Substitutions in a nanobody designed against bacterial ribose 5-phosphate isomerase B

The starting design was a 126-residue nanobody that sat with its CDR2 and CDR3 loops against a patch of helix and loop on bacterial ribose 5-phosphate isomerase B. All structures and changes in binding described here were computed from models of the interface, not measured.

Target sequence: MQKIFLGSDHGGFELRNTLKQYLQQTRKDIEIEDMGVPEEISVDYPDYALKVVKKVLKAEDHLGILVCGTGIGMSMMANRFKKIRAALVHNEFTAQMAKQHNNANILCLGARTTEAELAKKLVDIWLDSEFEAGRHTRRIAKLDDFLG

Starting nanobody: QVQLVESGGGSVQAGGSLRLSCAASGNIRSFAAVGWFRQAPGKEREGVAALYIKVDFEYYADSVKGRFTVSLDNAKNTVYLQMNSLKPEDTALYYCAALRVALGYGNLSPGAYDYWGQGTQVTVSA

Structure prediction before any mutation:
Amino acid sequence: MQKIFLGSDHGGFELRNTLKQYLQQTRKDIEIEDMGVPEEISVDYPDYALKVVKKVLKAEDHLGILVCGTGIGMSMMANRFKKIRAALVHNEFTAQMAKQHNNANILCLGARTTEAELAKKLVDIWLDSEFEAGRHTRRIAKLDDFLG
Amino acid sequence: QVQLVESGGGSVQAGGSLRLSCAASGNIRSFAAVGWFRQAPGKEREGVAALYIKVDFEYYADSVKGRFTVSLDNAKNTVYLQMNSLKPEDTALYYCAALRVALGYGNLSPGAYDYWGQGTQVTVSA
């Protein structure tokens, strides 16, 4: 069973909760786990990126969604971890390519830069797209194996 | 000067368990990571597991994931490698190594590690 782990700082709190409710209503075949932040209080985004990263690395069918103000810090932190492929996406094309070409296992979104209705659509595109493999398999192997 | 000393090696039958210890002469929490490596006869040294102490993050090679667990006992200044469901292909000389500074998480490259122990032998019979 596919699982999605959600995380955010305080800047992403509202959008994370919106996405959680949306996915719970529309993706009944997917288990949703919310890693916090549990309250809309000032926290450090790397701590919540780490919580999600640890879960995503547990199994190949685990995915993550990380939200902060712009999504940039979340993507920077998540990509420090071997086998994590965190994609910061802004539009339908980048959401589609994040899966199709890069096999992203974490999607990063900015609450200040992406309206809630668009964010829902980007998540759906990412979830409904499939990794194309072929030449992309070799390329992501270089990412995954970079640290040995 | 940093010294690492492995212990706990030995012989077991397939399916058995062993726990290796890596004791450090200095404060083990000063390292970014402690890694476990192994070298079988005629093969290159390979990374097995790493514990990133400051962020409490564990990383495992695919060949041992689910069977091996790395942990820290801060009071004893010691990192452990619990090895369960051992297979003959786990037979090797096991080393612990310490990494002073991490540039990323999940590094199992021997060339990245700064300090090395002398090794402890693990032999798994069929």
């Amino acid at each position: 069973m596919q699982k999605i782990f959600l995380g955010s700082d305080h800047g992403g709190f509202e959008l994370r909760n919106t996405l959680k409710q949306y996915l719970q209503q529309t993706r009944k075949d997917i288990e949703i786990e919310d890693m916090g932040v549990p309250e809309e209080i000032s926290v450090d985004y790397p701590d919540y990126a780490l919580k999600v990263v640890k879960k995503v690395l547990k199994a190949e069918d685990h995915l993550g969604i990380l939200v902060c103000g712009t999504g940039i810090g979340m993507s920077m932190m998540a990509n420090r971890f071997k086998k994590i492929r965190a994609a910061l996406v802004h539009n339908e094309f980048t959401a589609q390519m994040a899966k199709q070409h890069n096999n992203a296992n974490i999607l990063c979104l900015g609450a200040r830069t992406t309206e809630a209705e668009l964010a829902k659509k980007l998540v759906d595109i990412w979830l409904d797209s499939e990794f194309e493999a072929g030449r992309h398999t070799r390329r992501i192997a270089k990412l995954d194996d970079f640290l040995g | 000067q940093v010294q690492l000393v492995e212990s706990g090696g030995g012989s077991v039958q397939a399916g058995g368990s062993l726990r290796l210890s890596c004791a450090a002469s200095g404060n083990i929490r000063s390292f970014a990571a402690v890694g476990w490596f192994r070298q079988a006869p005629g093969k290159e040294r390979e990374g097995v597991a790493a514990l990133y102490i400051k962020v409490d993050f564990e990383y495992y090679a695919d060949s041992v994931k689910g069977r091996f667990t790395v942990s820290l006992d801060n009071a004893k200044n010691t990192v452990y490698l619990q090895m369960n469901s051992l297979k003959p292909e786990d037979t090797a000389l096991y080393y612990c190594a310490a990494l002073r500074v991490a540039l990323g998480y999940g590094n199992l490259s021997p060339g990245a590690y700064d300090y090395w122990g002398q090794g402890t032998q693990v032999t798994v019979s069929a």

Residues are numbered sequentially along each chain, not by an antibody scheme. In CDR2, the D56 backbone hydrogen-bonded to target K54, F57 packed against target K54, L57 and F81, and Y59 against target K82 and K83. Framework D62 formed a salt bridge with target K83. In CDR3, Y105 lay against target R80 and F81 and made main-chain hydrogen bonds with target R80 and K82, while N107 rested on target L147. Each trial altered the incumbent, the best design up to that point, and was compared with it.

Trial 1 introduced L103D and L108R into CDR3, where L103 had no steady contact and L108 grazed target L147 and G148. Predicted binding was much weaker, and the variant could not be placed confidently on the target. The added charges may have suited this partly nonpolar edge poorly.

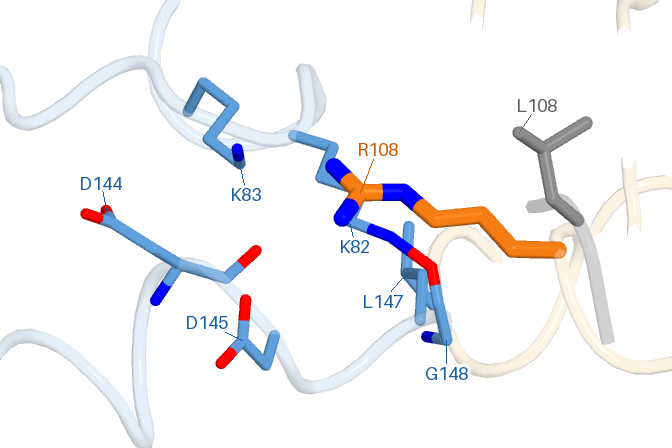
L108R overlaid on the incumbent's pose near target L147 and G148, with the old side chain gray, the new one orange and target residues blue. Throughout, dashed lines are the polar contacts of just the one model drawn; the text goes by what most predictions agree on, which may be fewer bonds.

Trial 2 combined V55P, Y59S and N107D. V55 had brushed target L50 and K54, Y59 had covered target K82 and K83, and N107 had met target L147. The modelled interaction became far weaker, with no reliable placement. Proline may have distorted CDR2, and serine offered little surface for the lysines.

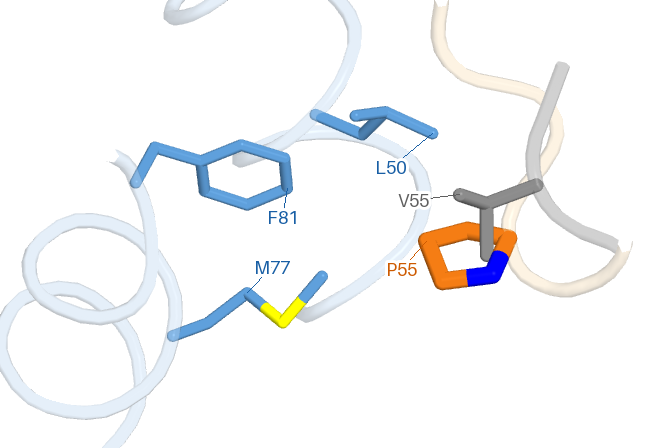
V55P beside target L50, M77 and F81.

Trial 3 made G104E, at a glycine skimming target R80 and L147, and Y105D, at the tyrosine on target R80 and F81. Predicted binding fell sharply, and the binding mode became uncertain. Acids might seem to complement arginine, but probably could not replace a ring's packing.

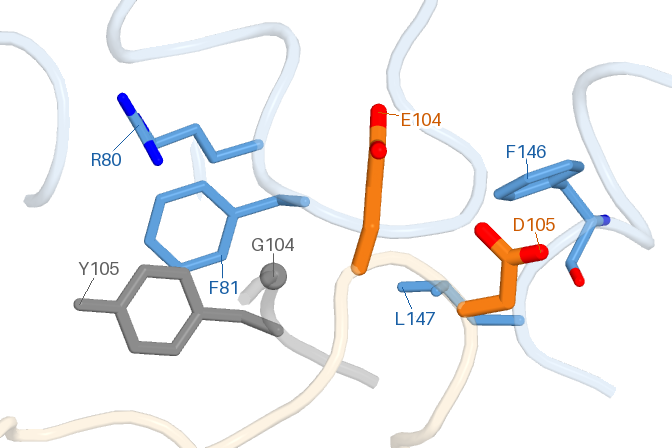
Y105D and G104E overlaid on the incumbent's pose near target R80, F81 and L147.

In trial 4, Y105L replaced the same ring and S109A altered a serine just reaching target L147. The modelled interaction was much weaker and lacked a dependable pose. Leucine is hydrophobic but not flat, so may have fitted target R80 and F81 poorly.

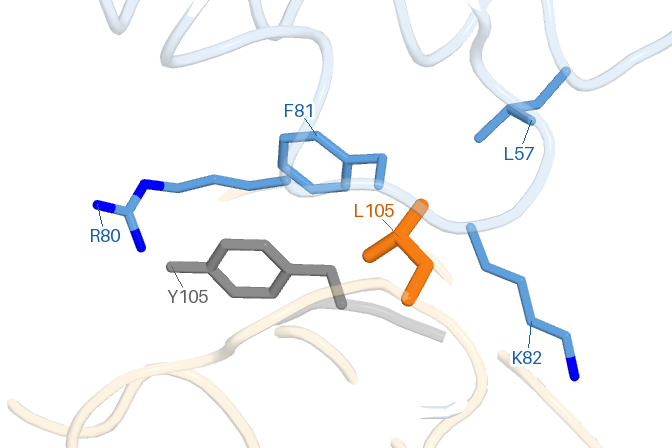
Y105L with target L57, R80, F81 and K82.

Trial 5 comprised D56N, L103I and L108Y. D56 had bonded to target K54 through its backbone, L103 had no lasting contact, and L108 lightly touched target L147 and G148. Predicted binding weakened greatly, leaving no convincing arrangement. The contacts did not explain this, although lost charge near the target's lysines may have mattered.

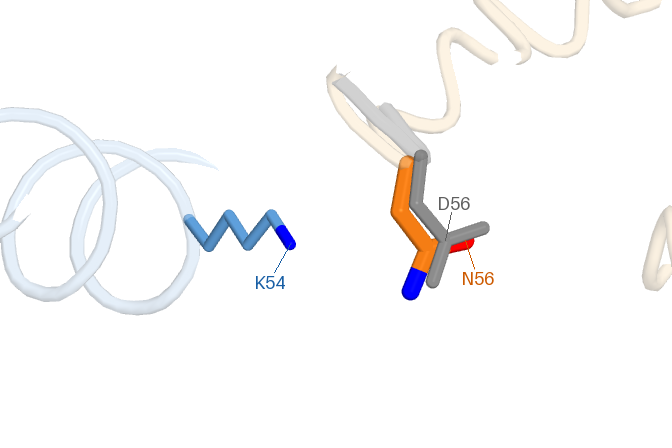
D56N next to target K54.

Trial 6 paired Y59W, against target K82 and K83, with Y105T, against target R80 and F81. The modelled interaction was far weaker, and no pose was trustworthy. Tryptophan may have been too large, and threonine too short to cover the tyrosine's footprint.

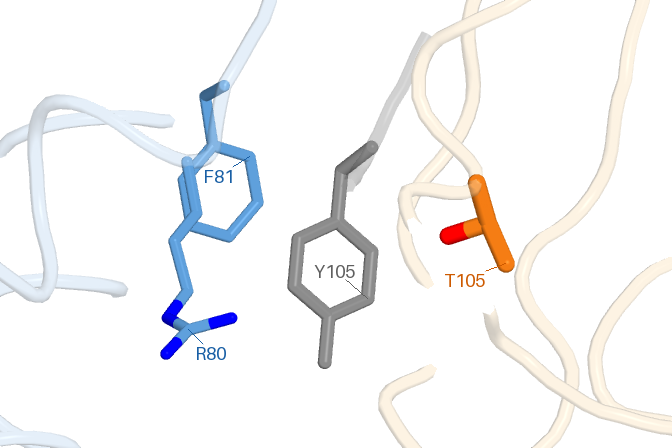
Y105T overlaid on the incumbent's pose near target R80 and F81.

Trial 7 changed those same tyrosines through Y59F and Y105H. Although both positions stayed aromatic, predicted binding was much weaker and the placement unresolved. Histidine's smaller, more polar ring may have packed less well against target F81.

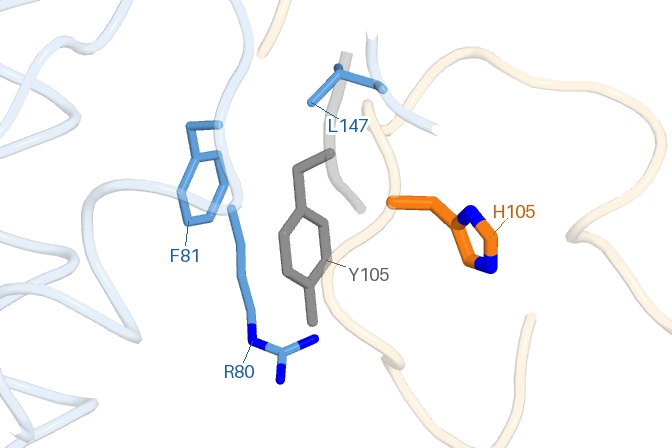
Y105H with target R80, F81 and L147.

Trial 8 made V55Y, D56T and F57I, along the stretch that brushed target L50, bonded to target K54 and packed on target L57 and F81. The modelled interaction weakened severely, with no credible pose. Crowding at position 55 or loss of the ring at 57 could have contributed.

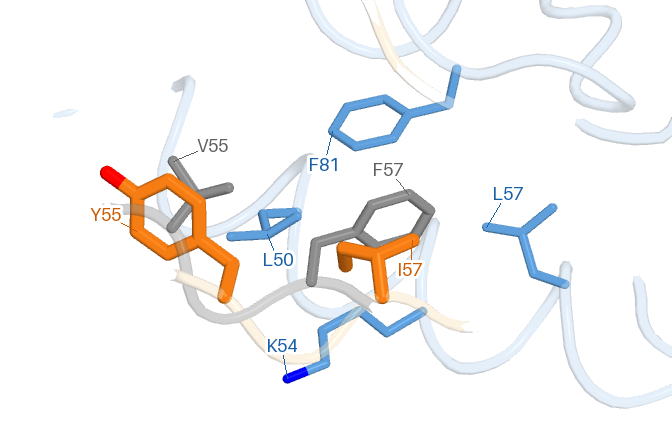
F57I and V55Y among target L50, K54, L57 and F81.

Trial 9 combined V55I, Y59F and S109A. V55 had only grazed target L50 and K54, Y59 lay on target K82 and K83, and S109 skimmed target L147. Predicted binding was stronger, and this variant became the incumbent. I55 packed against target L50 and F81 and hydrogen-bonded through its backbone to target K54. F59 kept both lysine contacts, while A109 lightly touched target L147 and G148. Isoleucine's extra carbon plausibly filled a hydrophobic gap, though its effect was not isolated. With Y59F and S109A tolerated here, the Y105 substitutions became the likelier causes in trials 4 and 7.

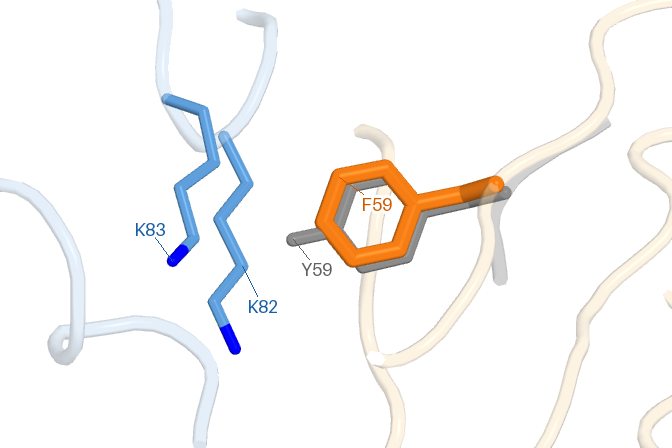
Y59F beside target K82 and K83.

Trial 10 introduced F59D, Y105Q and N107M, at the rings on target K82 and K83 and on target R80 and F81, and at an asparagine now scarcely touching target L147. Predicted binding dropped steeply, and the variant found no reliable position. Removing both rings probably cost too much packing.

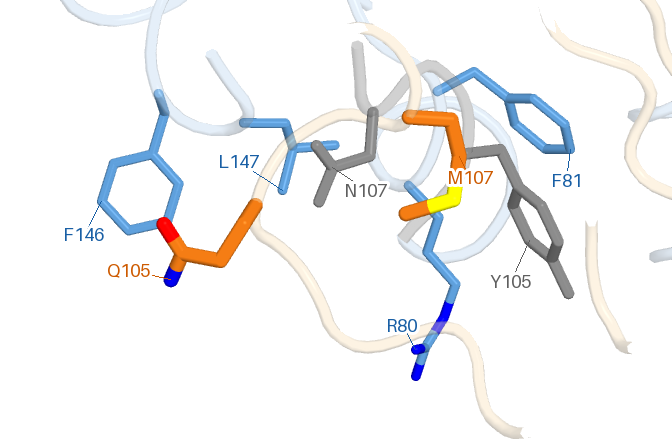
Y105Q and N107M overlaid on the incumbent's pose near target R80, F81 and L147.

Trial 11 made F57W, F59P and L108Q. F57 had contacted target K54, L57 and F81, F59 target K82 and K83, and L108 the fringe at target L147 and G148. The modelled interaction was much weaker. W57 kept the same partners, Q108 grazed target L147, and the N107 backbone gained a hydrogen bond to target K82. P59, however, had no steady contact, suggesting that uncovering the lysines was costly.

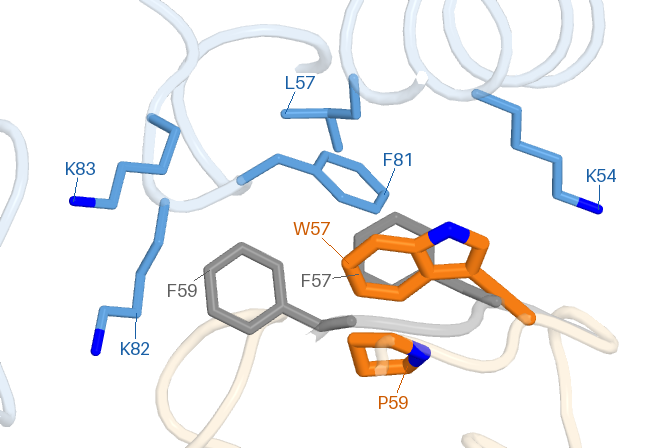
F57W and F59P with target K54, L57, F81, K82 and K83.

In trial 12, F57I replaced the ring on target K54, L57 and F81, and G104I enlarged the glycine near target R80 and L147. Predicted binding was far weaker, without a dependable pose. As in trial 8, isoleucine may have covered less of the patch than a ring, although G104I could also have contributed.

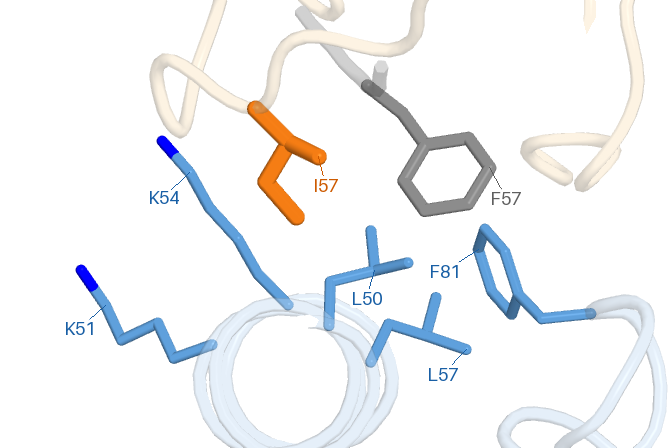
F57I among target L50, K54, L57 and F81.

Trial 13 combined F59Y, over target K82 and K83, with A102V, which had no steady partner, and A109G, at the margin of target L147 and G148. The modelled interaction weakened greatly. Y59 packed only on target K82, V102 made no lasting contact, and G109 grazed only target G148. These small losses did not explain so large a drop, especially as Y59 had reached both lysines in the starting design.

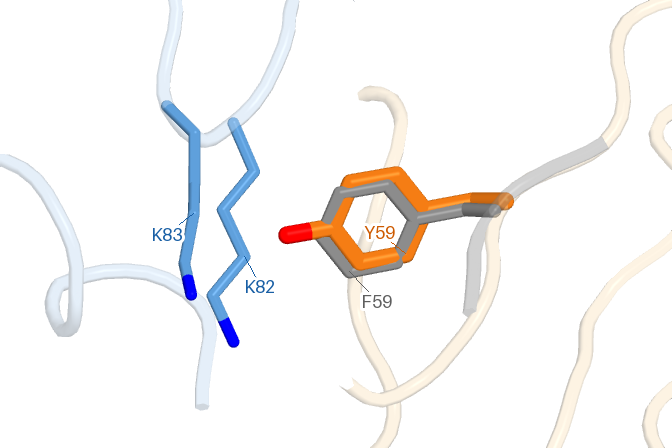
F59Y beside target K82 and K83.

Trial 14 made I55P, G104R and G106N. I55 had engaged target L50, K54 and F81, G104 had skimmed target R80 and L147, and G106 target K82. Predicted binding was much weaker and the pose uncertain. Proline may again have distorted CDR2, and arginine may have been repelled by target R80.

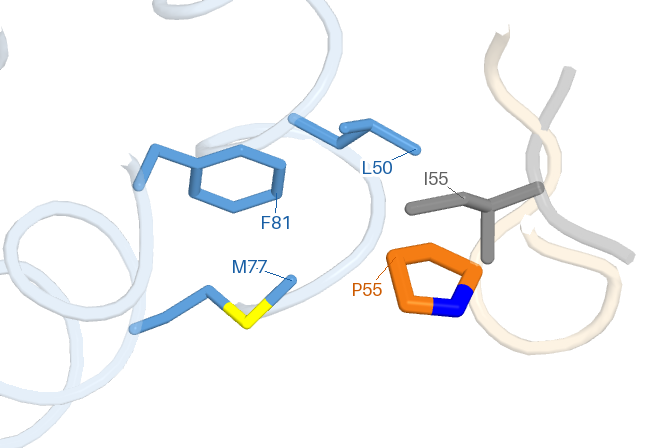
I55P with target L50, M77 and F81.

Trial 15 applied F59L and Y105S to the rings on target K82 and K83 and on target R80 and F81. A far weaker modelled interaction followed, with no convincing placement. Both replacements lacked the broad, flat faces that these sites seemed to favor.

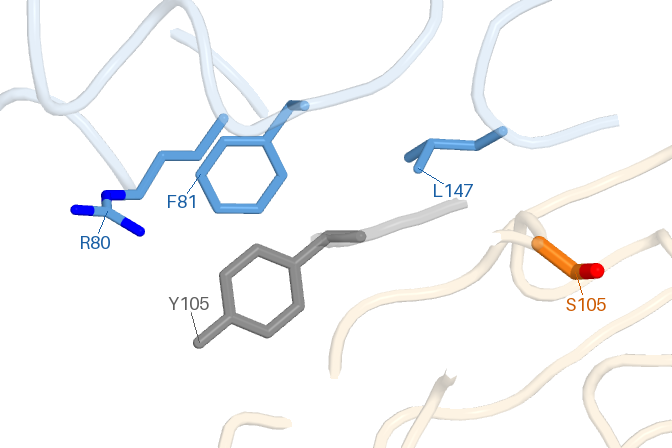
Y105S overlaid on the incumbent's pose near target R80, F81 and L147.

Trial 16 comprised D56V, at the backbone bond to target K54, F57L, against target K54, L57 and F81, and L108K, near target L147 and G148. Predicted binding weakened sharply, and no pose was reliable. Losing an acid and adding a lysine probably suited this basic surface poorly, as did losing the ring.

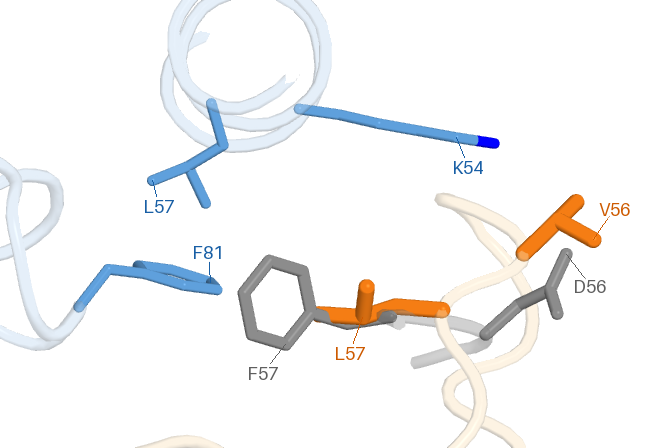
F57L and D56V near target K54, L57 and F81.

Trial 17 paired I55M, at the residue engaging target L50, K54 and F81, with F59W, over target K82 and K83. The modelled interaction became much weaker. M55 still packed on target L50 and F81 but lost the backbone bond to target K54, while W59 met target L57 and K82 and left K83. The longer side chains may have displaced CDR2.

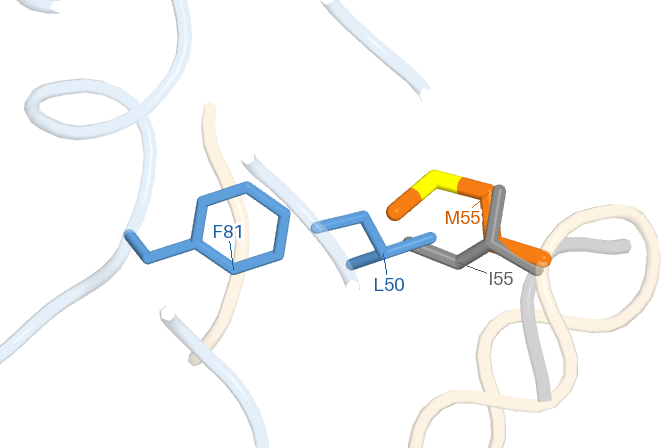
I55M against target L50 and F81.

Trial 18 made G104V, at the glycine brushing target R80 and L147, and Y113W, at a residue with no steady contact. Predicted binding was stronger, and both substitutions were kept. V104 packed on target L147, while W113 remained without a partner. The L103 backbone gained a hydrogen bond to target R80, N107 bonded to the backbone of target L147, and A109 packed on target G148. Valine may have seated CDR3 more closely, although W113 could have supported the loop indirectly.

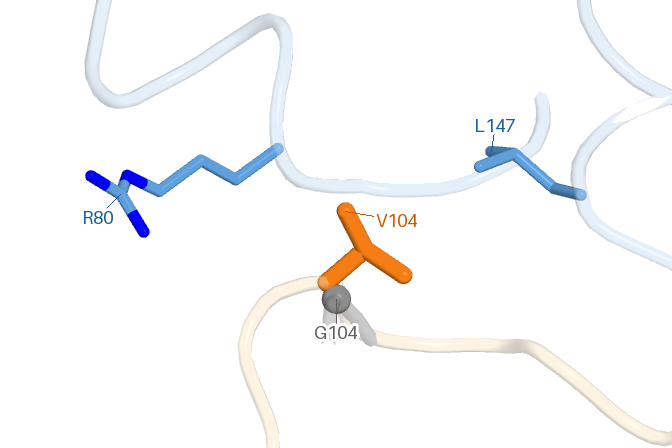
G104V with target R80 and L147.

This variant was the best overall, carrying V55I, Y59F, G104V, S109A and Y113W. Its predicted binding was far stronger than that of the starting design, although confidence in the interface was only moderate. Framework K65 also hydrogen-bonded to the backbone of target L57.

Final nanobody: QVQLVESGGGSVQAGGSLRLSCAASGNIRSFAAVGWFRQAPGKEREGVAALYIKIDFEFYADSVKGRFTVSLDNAKNTVYLQMNSLKPEDTALYYCAALRVALVYGNLAPGAWDYWGQGTQVTVSA

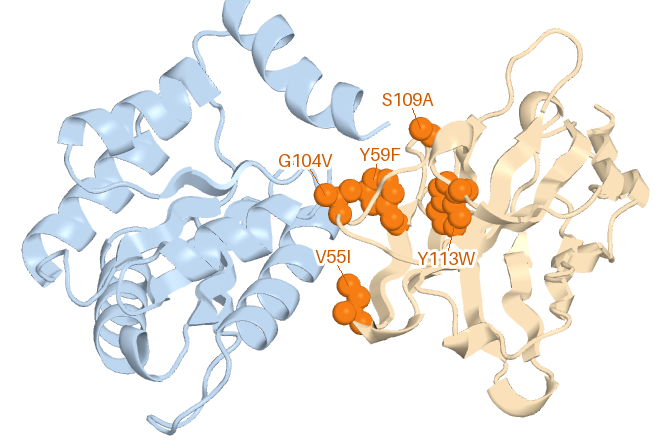
The final complex, with the target pale blue, the nanobody pale orange and side chains that differ from the start as orange spheres.

For this target, the predictions favored flat aromatic side chains against its hydrophobic residues and the aliphatic stems of its basic ones: binder F57 on target K54, L57 and F81, binder F59 on target K82 and K83, and binder Y105 on target R80 and F81. They also favored compact branched residues, with binder I55 at target L50 and F81 and binder V104 at target L147, and a small binder A109 beside target G148. Backbone hydrogen bonds to target K54, R80, K82 and L147 and the salt bridge from binder D62 to target K83 completed the interface. Variants that replaced Y105, removed the ring at binder position 57 or 59, put tryptophan at 59 or proline at 55, or added charge to CDR3 all had much weaker predicted binding. These are the changes to avoid, though each was tested only alongside others.